A proline at the start of a helix is the landmark of this site on a helix-turn-helix transcriptional regulator from Pseudomonadota. Leucines and a valine lie nearby, along with a loop that offers its backbone for hydrogen bonds. The binder is a nanobody, numbered sequentially along its chain. Every structure and outcome here is computed, and none has been checked by experiment.

Target sequence: MENYSCFALDRTFAALSEPTRRTILNQLVRGQEVTVTELARHLPIKLPTVLKHLNVLTQAGLVEREKRGRTVRVRLTPDPLKEAADWLTRYEGFWTQSLDRLTEIAEAREDAKRSSERKSPPKARGRS

Starting binder: EVQLVESGGGLVQAGGSLRLSCVASGIDSESDFQAWYRQPPGNERDWVATILFTSTLYADSVKGRFTVSRDNAKNTLYLQMNSLEPEDTATYYCWDQYNRIWGQGTLVTVSS

A model of the two together, with the target as the first chain:
Amino acid sequence: MENYSCFALDRTFAALSEPTRRTILNQLVRGQEVTVTELARHLPIKLPTVLKHLNVLTQAGLVEREKRGRTVRVRLTPDPLKEAADWLTRYEGFWTQSLDRLTEIAEAREDAKRSSERKSPPKARGRS
Amino acid sequence: EVQLVESGGGLVQAGGSLRLSCVASGIDSESDFQAWYRQPPGNERDWVATILFTSTLYADSVKGRFTVSRDNAKNTLYLQMNSLEPEDTATYYCWDQYNRIWGQGTLVTVSS
């Protein structure tokens, strides 16, 4: 098992669990960078509250803030979203695969010829 | 170095279709976060569509008419534009979020 910290994934899901932070991310998923002031203008909350949300998103690695002169620009850094999405997809495949395996075991108990193999050998990541 | 090159623009009648391509060179890994923007004559650059991982997002003005897609093997971002309207006339740009670069743009003119 890879040593990915469950704390990083926990921070990602905690950051996503709040509607204002999801709204902020929805504005950032279009791409580009926006200033903190522009981001706050589109939200029905005060700037200090926006900054608190941005701190949580930054600590989760979901946004990056960069000072450009007198302004601060914000952009989405999507790697933690990829990790969360990958984790969710892995669970979906697990349930589907487990149901298929149970069906195959029930049907293949008399036909042992194919039951000696897992559905496919694990493919090593370094095959090339 | 990383470059984005758009192509596929041109003159088309209203109701017609075009497919734009944005070929990326020098990008190390599959870029999962790319977008199309457009700049109508005399106006600001507007967001059109984004691909983020396997998800696609569209501006309301193009939903149902435009489709963004990506061929990772060719490192190419596409924008399929159907049911084109004169208001779609613009220079179309692709954007790569990881590299923070724009392409040079391709002009689309939709005539009535």

Trial 1 swaps two binder aromatics: Phe53 in CDR2, which rests on target Pro78, Leu81 and Lys82, and Tyr98 in CDR3, which touches Pro78. Is Phe53Gln with Tyr98His a gain, a loss or a wash?

Result: A large predicted loss. The variant has no reliable pose. More polar side chains may cover this hydrophobic patch poorly.

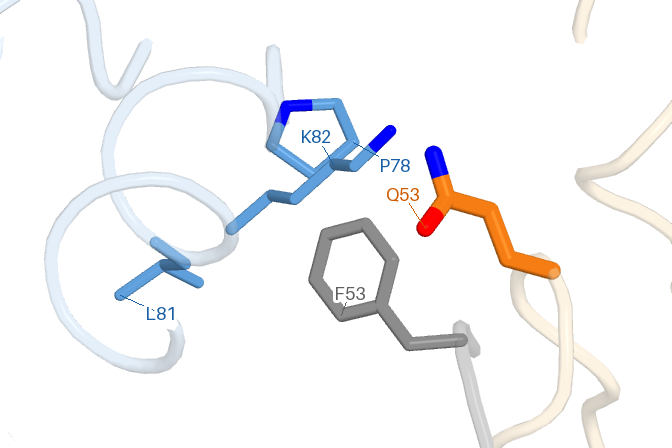
Phe53Gln is shown near target Pro78, Leu81 and Lys82, with the old side chain gray, the new one orange and target residues blue. In every panel, a dashed line is a polar contact in that particular model; the discussion ignores those that don't recur across predictions.

Trial 2 makes Ala35Val and Arg100Asn. Binder Ala35 in CDR1 grazes target Arg30, while Arg100 in CDR3 forms salt bridges with target Glu33 and Glu66 but sits near positive Arg68 and Arg75. What would you expect?

Result: Expect roughly unchanged binding, and neither swap is kept. Val35 packs against Arg30, Asn100 makes no lasting contact, and binder Thr50 shifts its hydrogen bond from the backbone of Arg30 to that of Val29. Lost attraction and relieved repulsion may roughly cancel.

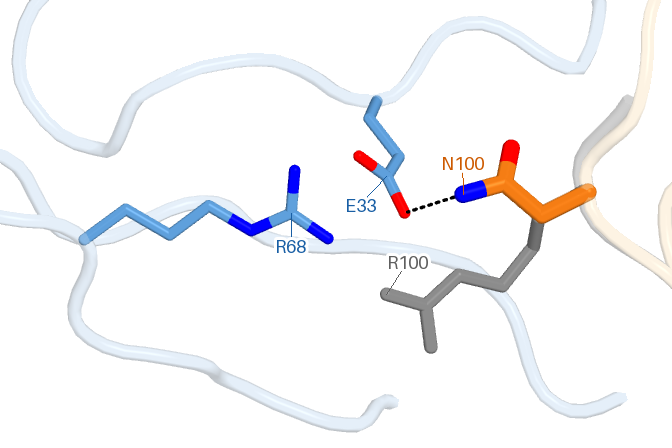
Arg100Asn is shown near target Glu33 and Arg68, with the old binder laid onto the new pose.

Trial 3 pairs Ala35Asp with Thr50Glu. Both binder positions face target Arg30, which Ala35 brushes and Thr50 in CDR2 holds by packing and a backbone hydrogen bond. How would you describe the impact?

Result: Strongly negative, by prediction, and the binder cannot be placed with confidence. Despite the nearby arginine, burying acids against the loop probably costs too much.

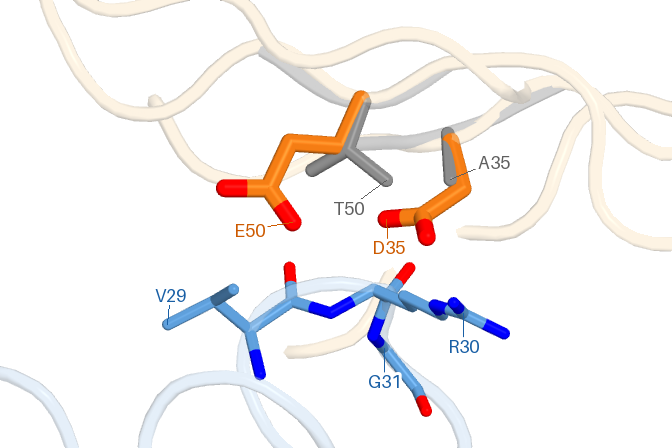
Thr50Glu and Ala35Asp are overlaid on the earlier pose beside target Val29, Arg30 and Gly31.

Trial 4 makes Phe33Met and Leu57Arg. Binder Phe33 in CDR1 nestles among target Val29, Gly31, Leu76 and Pro78, and Leu57 in CDR2 touches Val29. Is this a poorer binder than the best design so far?

Result: Yes, it is predicted to be far poorer, with no trustworthy pose. A charge beside Val29 or methionine's flexibility could be responsible.

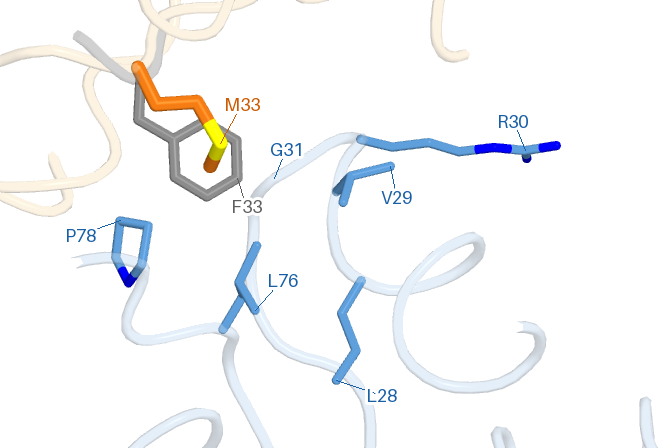
Phe33Met is overlaid on the earlier pose among target Leu28, Val29, Arg30, Gly31, Leu76 and Pro78.

Trial 5 changes binder Phe33, between target Val29 and Pro78, and binder Thr50, against Arg30. True or false: with Phe33Tyr and Thr50Ile, the binder falls behind the best design so far?

Result: True; predicted binding is much weaker and the pose is uncertain. Isoleucine cannot make threonine's hydrogen bond, and tyrosine may bring a hydroxyl into nonpolar surroundings.

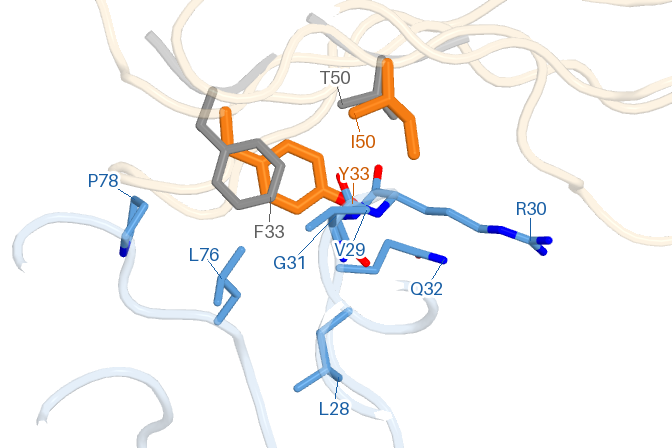
Phe33Tyr and Thr50Ile are overlaid on the earlier pose near target Val29, Arg30, Gly31, Leu76 and Pro78.

Trial 6 enlarges the binder's two phenylalanines that touch target Pro78. Is Phe33Trp with Phe53Tyr an upgrade or a downgrade?

Result: A predicted downgrade. No dependable pose emerges, so crowding around the proline is only a guess.

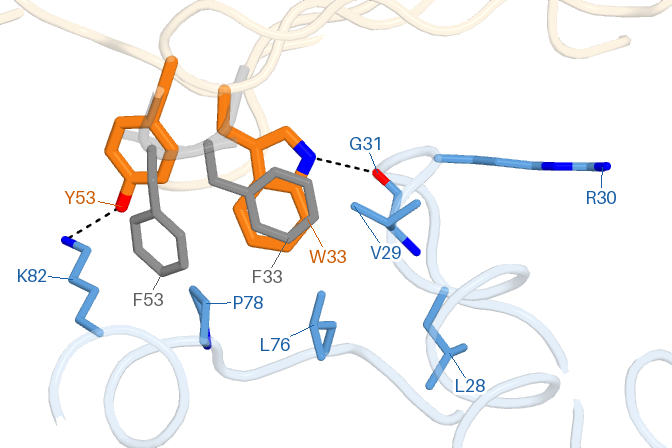
Phe33Trp and Phe53Tyr appear with target Val29, Gly31, Leu76, Pro78 and Lys82.

Trial 7 returns to binder Phe53 and Tyr98, which share target Pro78, with Phe53 also reaching Leu81 and Lys82. A quick check on Phe53His with Tyr98Leu: gain, loss or wash?

Result: A predicted loss, without a clear pose. Histidine may be too polar here, or the tyrosine ring may be missed.

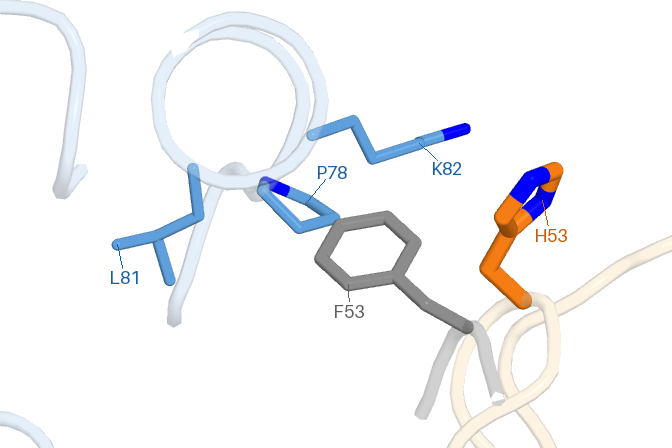
Phe53His appears beside target Pro78, Leu81 and Lys82.

Trial 8 makes Phe33Leu and Gln34Met in CDR1. Phe33 spans target Val29, Gly31, Leu76 and Pro78, whereas Gln34 has no stable contact. What would you expect of this pair?

Result: Expect stronger binding; this becomes the best design so far. Leu33 keeps only Val29 and Gly31, and Met34 stays off the target. Binder Trp95 gains a hydrogen bond to the Gly31 backbone, Thr50 moves its bond from Arg30 to Val29, and binder Asp32 comes close to target Asp79. The smaller leucine may let the target loop settle closer, though Met34 could contribute indirectly.

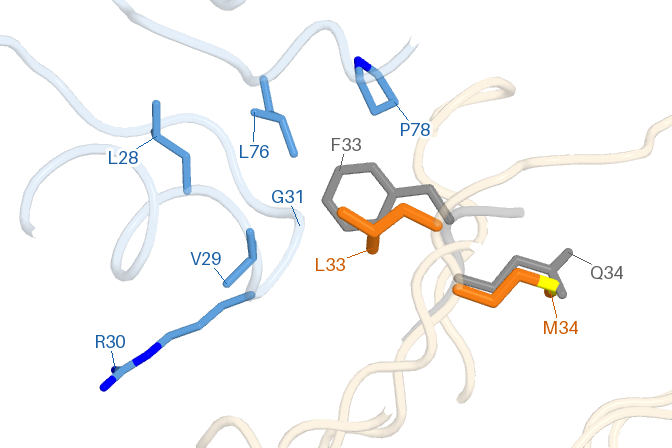
Phe33Leu and Gln34Met appear with target Val29, Arg30, Gly31, Leu76 and Pro78.

Trial 9 makes Asp32Leu and Leu57Phe. Binder Asp32 in CDR1 sits near the like charge of target Asp79, and Leu57 leans on target Val29. What is the impact on binding?

Result: Positive, by prediction, and both swaps carry forward. Leu32 lies against Pro78, Asp79 and Lys82, while Phe57 stays on Val29. Trading repulsion for packing probably helps, and the ring may cover the valine better.

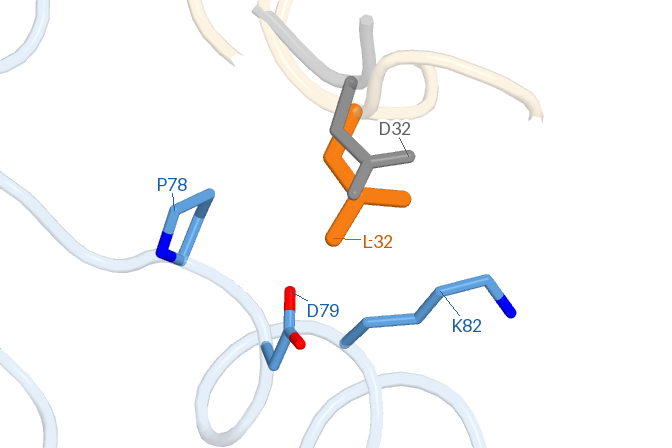
Asp32Leu appears beside target Pro78, Asp79 and Lys82.

Trial 10 alters CDR2, where Leu52 touches target Pro78 and Phe53 touches target Leu81 and Lys82. Does Leu52His with Phe53Leu make a poorer binder?

Result: Yes, a far poorer one in the model, with no secure placement. A polar ring against the proline is a plausible cause, although the swaps are not separated.

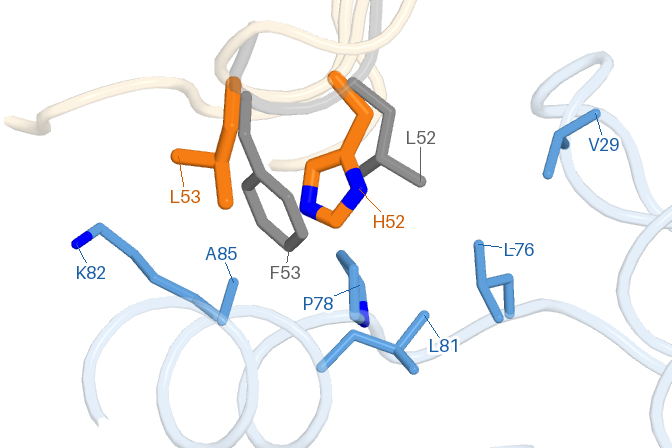
Leu52His and Phe53Leu are overlaid on the earlier pose near target Leu76, Pro78, Leu81 and Lys82.

Trial 11 makes Thr50Asp and Leu52Ile. Binder Thr50 hydrogen-bonds to the backbone of target Val29, and Leu52 meets target Pro78. True or false: the variant binds less well?

Result: True, and by a wide predicted margin; its pose is unresolved. Charged aspartate cannot donate a hydrogen bond to a backbone carbonyl, and isoleucine's branching may fit poorly.

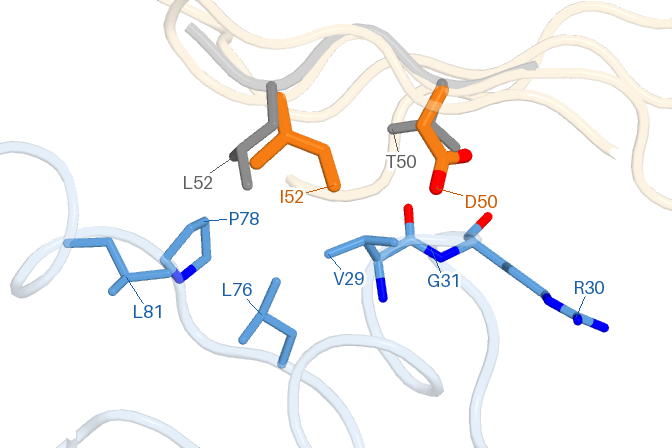
Leu52Ile and Thr50Asp are overlaid on the earlier pose near target Val29, Arg30, Leu76 and Pro78.

Trial 12 changes binder Leu33, on target Val29 and Gly31, and binder Phe53, on Leu81 and Lys82. Is Leu33Tyr with Phe53Trp an upgrade or a downgrade?

Result: A steep predicted downgrade. Tyr33 reaches Val29, Leu76 and Pro78, and Trp53 keeps Leu81 and Lys82, but binder Leu32 loses its hold on Pro78, Asp79 and Lys82. The bigger rings may gain their own contacts by pushing a neighbor away.

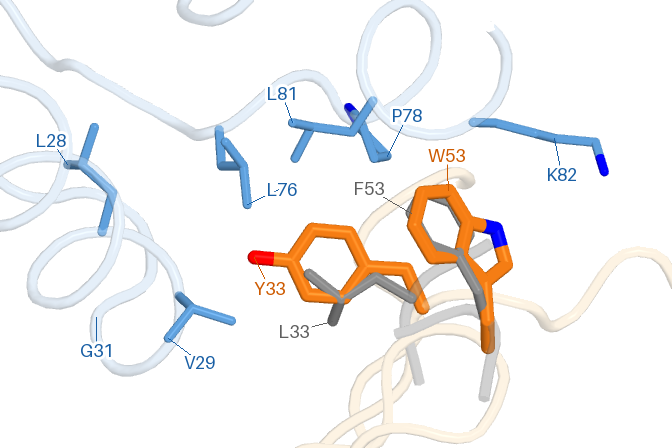
Leu33Tyr and Phe53Trp appear with target Val29, Leu76, Pro78, Leu81 and Lys82.

Trial 13 replaces the binder leucines on target Pro78, of which Leu32 also touches Asp79 and Lys82. Leu32Ala with Leu52Asn: gain, loss or wash?

Result: A heavy predicted loss, leaving no convincing pose. A short side chain and a polar one probably strip the proline of its hydrophobic cover.

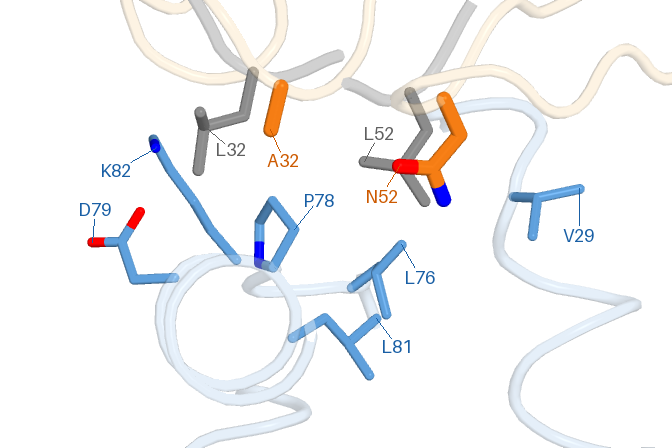
Leu32Ala and Leu52Asn appear with target Leu76, Pro78, Asp79, Leu81 and Lys82.

Trial 14 removes two binder rings, Phe53 on target Leu81 and Lys82, and Phe57 on target Val29. What would you expect from Phe53Met with Phe57Val?

Result: Expect weaker binding. Met53 retains its partners, but Val57 loses steady contact, suggesting that valine is too short to reach Val29.

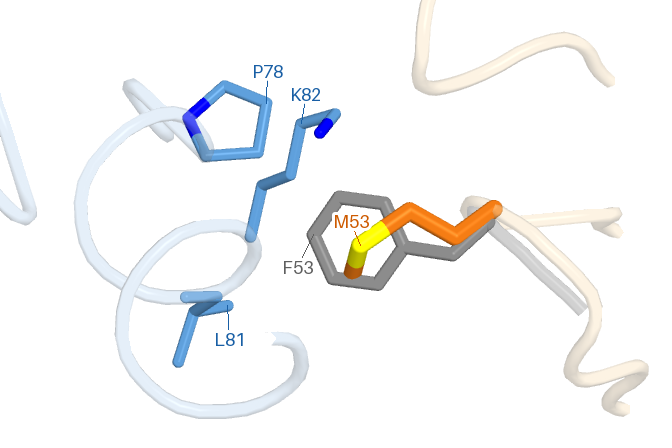
Phe53Met appears beside target Pro78, Leu81 and Lys82.

Trial 15 makes Phe53Val and Asn99His. Binder Phe53 rests on target Leu81 and Lys82, while Asn99 in CDR3 has no regular partner on the target. How would you describe the effect?

Result: Positive, the model predicts, and both swaps join the best design so far. Val53 touches only Lys82 and His99 makes no lasting contact, but binder Leu52 now reaches target Leu76. A smaller neighbor may let Leu52 sit deeper, though an indirect effect of His99 remains possible.

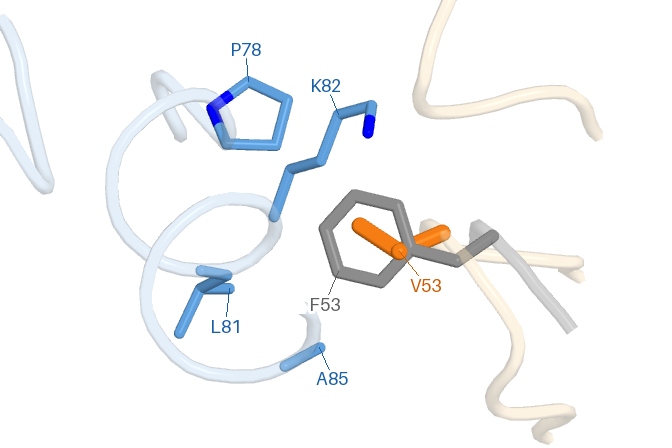
Phe53Val appears beside target Pro78, Leu81, Lys82 and Ala85.

Trial 16 changes binder Glu30 in CDR1 and Thr54 in CDR2, neither in steady contact with the target. Is the Glu30Leu and Thr54Ser variant a poorer binder?

Result: No, it is predicted to be about equivalent, and it is not kept. The new side chains also stay clear of the target, which likely explains the tie.

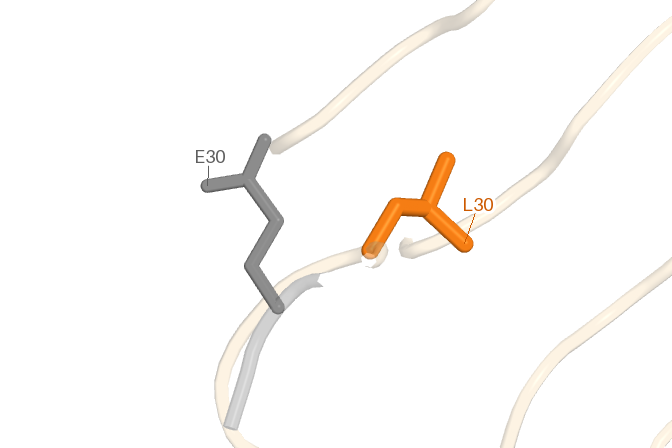
Glu30Leu is shown with no target residue close enough to draw.

Trial 17 concerns target Val29, which binder Thr50 and Phe57 both touch, with Thr50 also bonding to its backbone. True or false: Thr50Ser with Phe57Ile weakens binding?

Result: True, according to the prediction. Ser50 keeps the hydrogen bond but loses the packing, and Ile57 still touches Val29. Without the methyl group and the ring, the valine is probably less well covered.

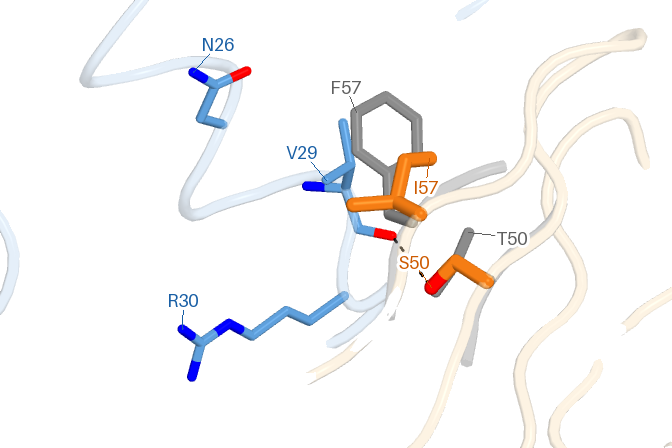
Thr50Ser and Phe57Ile appear with target Asn26, Val29 and Arg30.

The best design overall comes from trial 15 and carries Asp32Leu, Phe33Leu, Gln34Met, Phe53Val, Leu57Phe and Asn99His. It is predicted to bind far better than the start, with a confidently modelled interface.

Final binder: EVQLVESGGGLVQAGGSLRLSCVASGIDSESLLMAWYRQPPGNERDWVATILVTSTFYADSVKGRFTVSRDNAKNTLYLQMNSLEPEDTATYYCWDQYHRIWGQGTLVTVSS

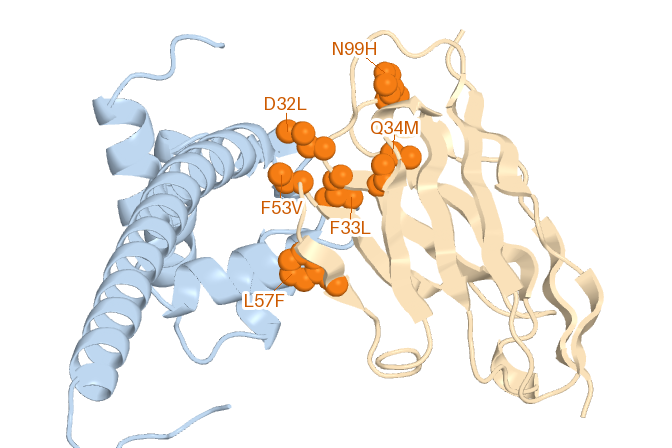
The final complex shows the target in pale blue, the binder in pale orange and the side chains that differ from the start as orange spheres.

What, then, does this target want? The predictions favor moderately sized hydrophobic side chains around its Pro78: binder Leu32 against Pro78, Asp79 and Lys82, Leu52 against Leu76, Pro78 and Leu81, and a compact Val53 on Lys82. Around target Val29, they favor binder Leu33, the ring of Phe57, and Thr50, which supplies both packing and a hydrogen bond.

Binder Tyr37, Trp95 and Gln97 bond to the target backbone at Arg30, Gly31 and Leu76, respectively, while framework Trp47 and Trp102 cover target Arg30 and Gln32. These positions are never varied, so their importance is inferred from contacts alone. Binder positions 30, 54 and 100 appear more tolerant.

Because the swaps come in pairs, blame for any one is tentative. Still, the predictions argue against acids at binder position 50, polar residues at 52, large rings at 33, and short or charged side chains at 57.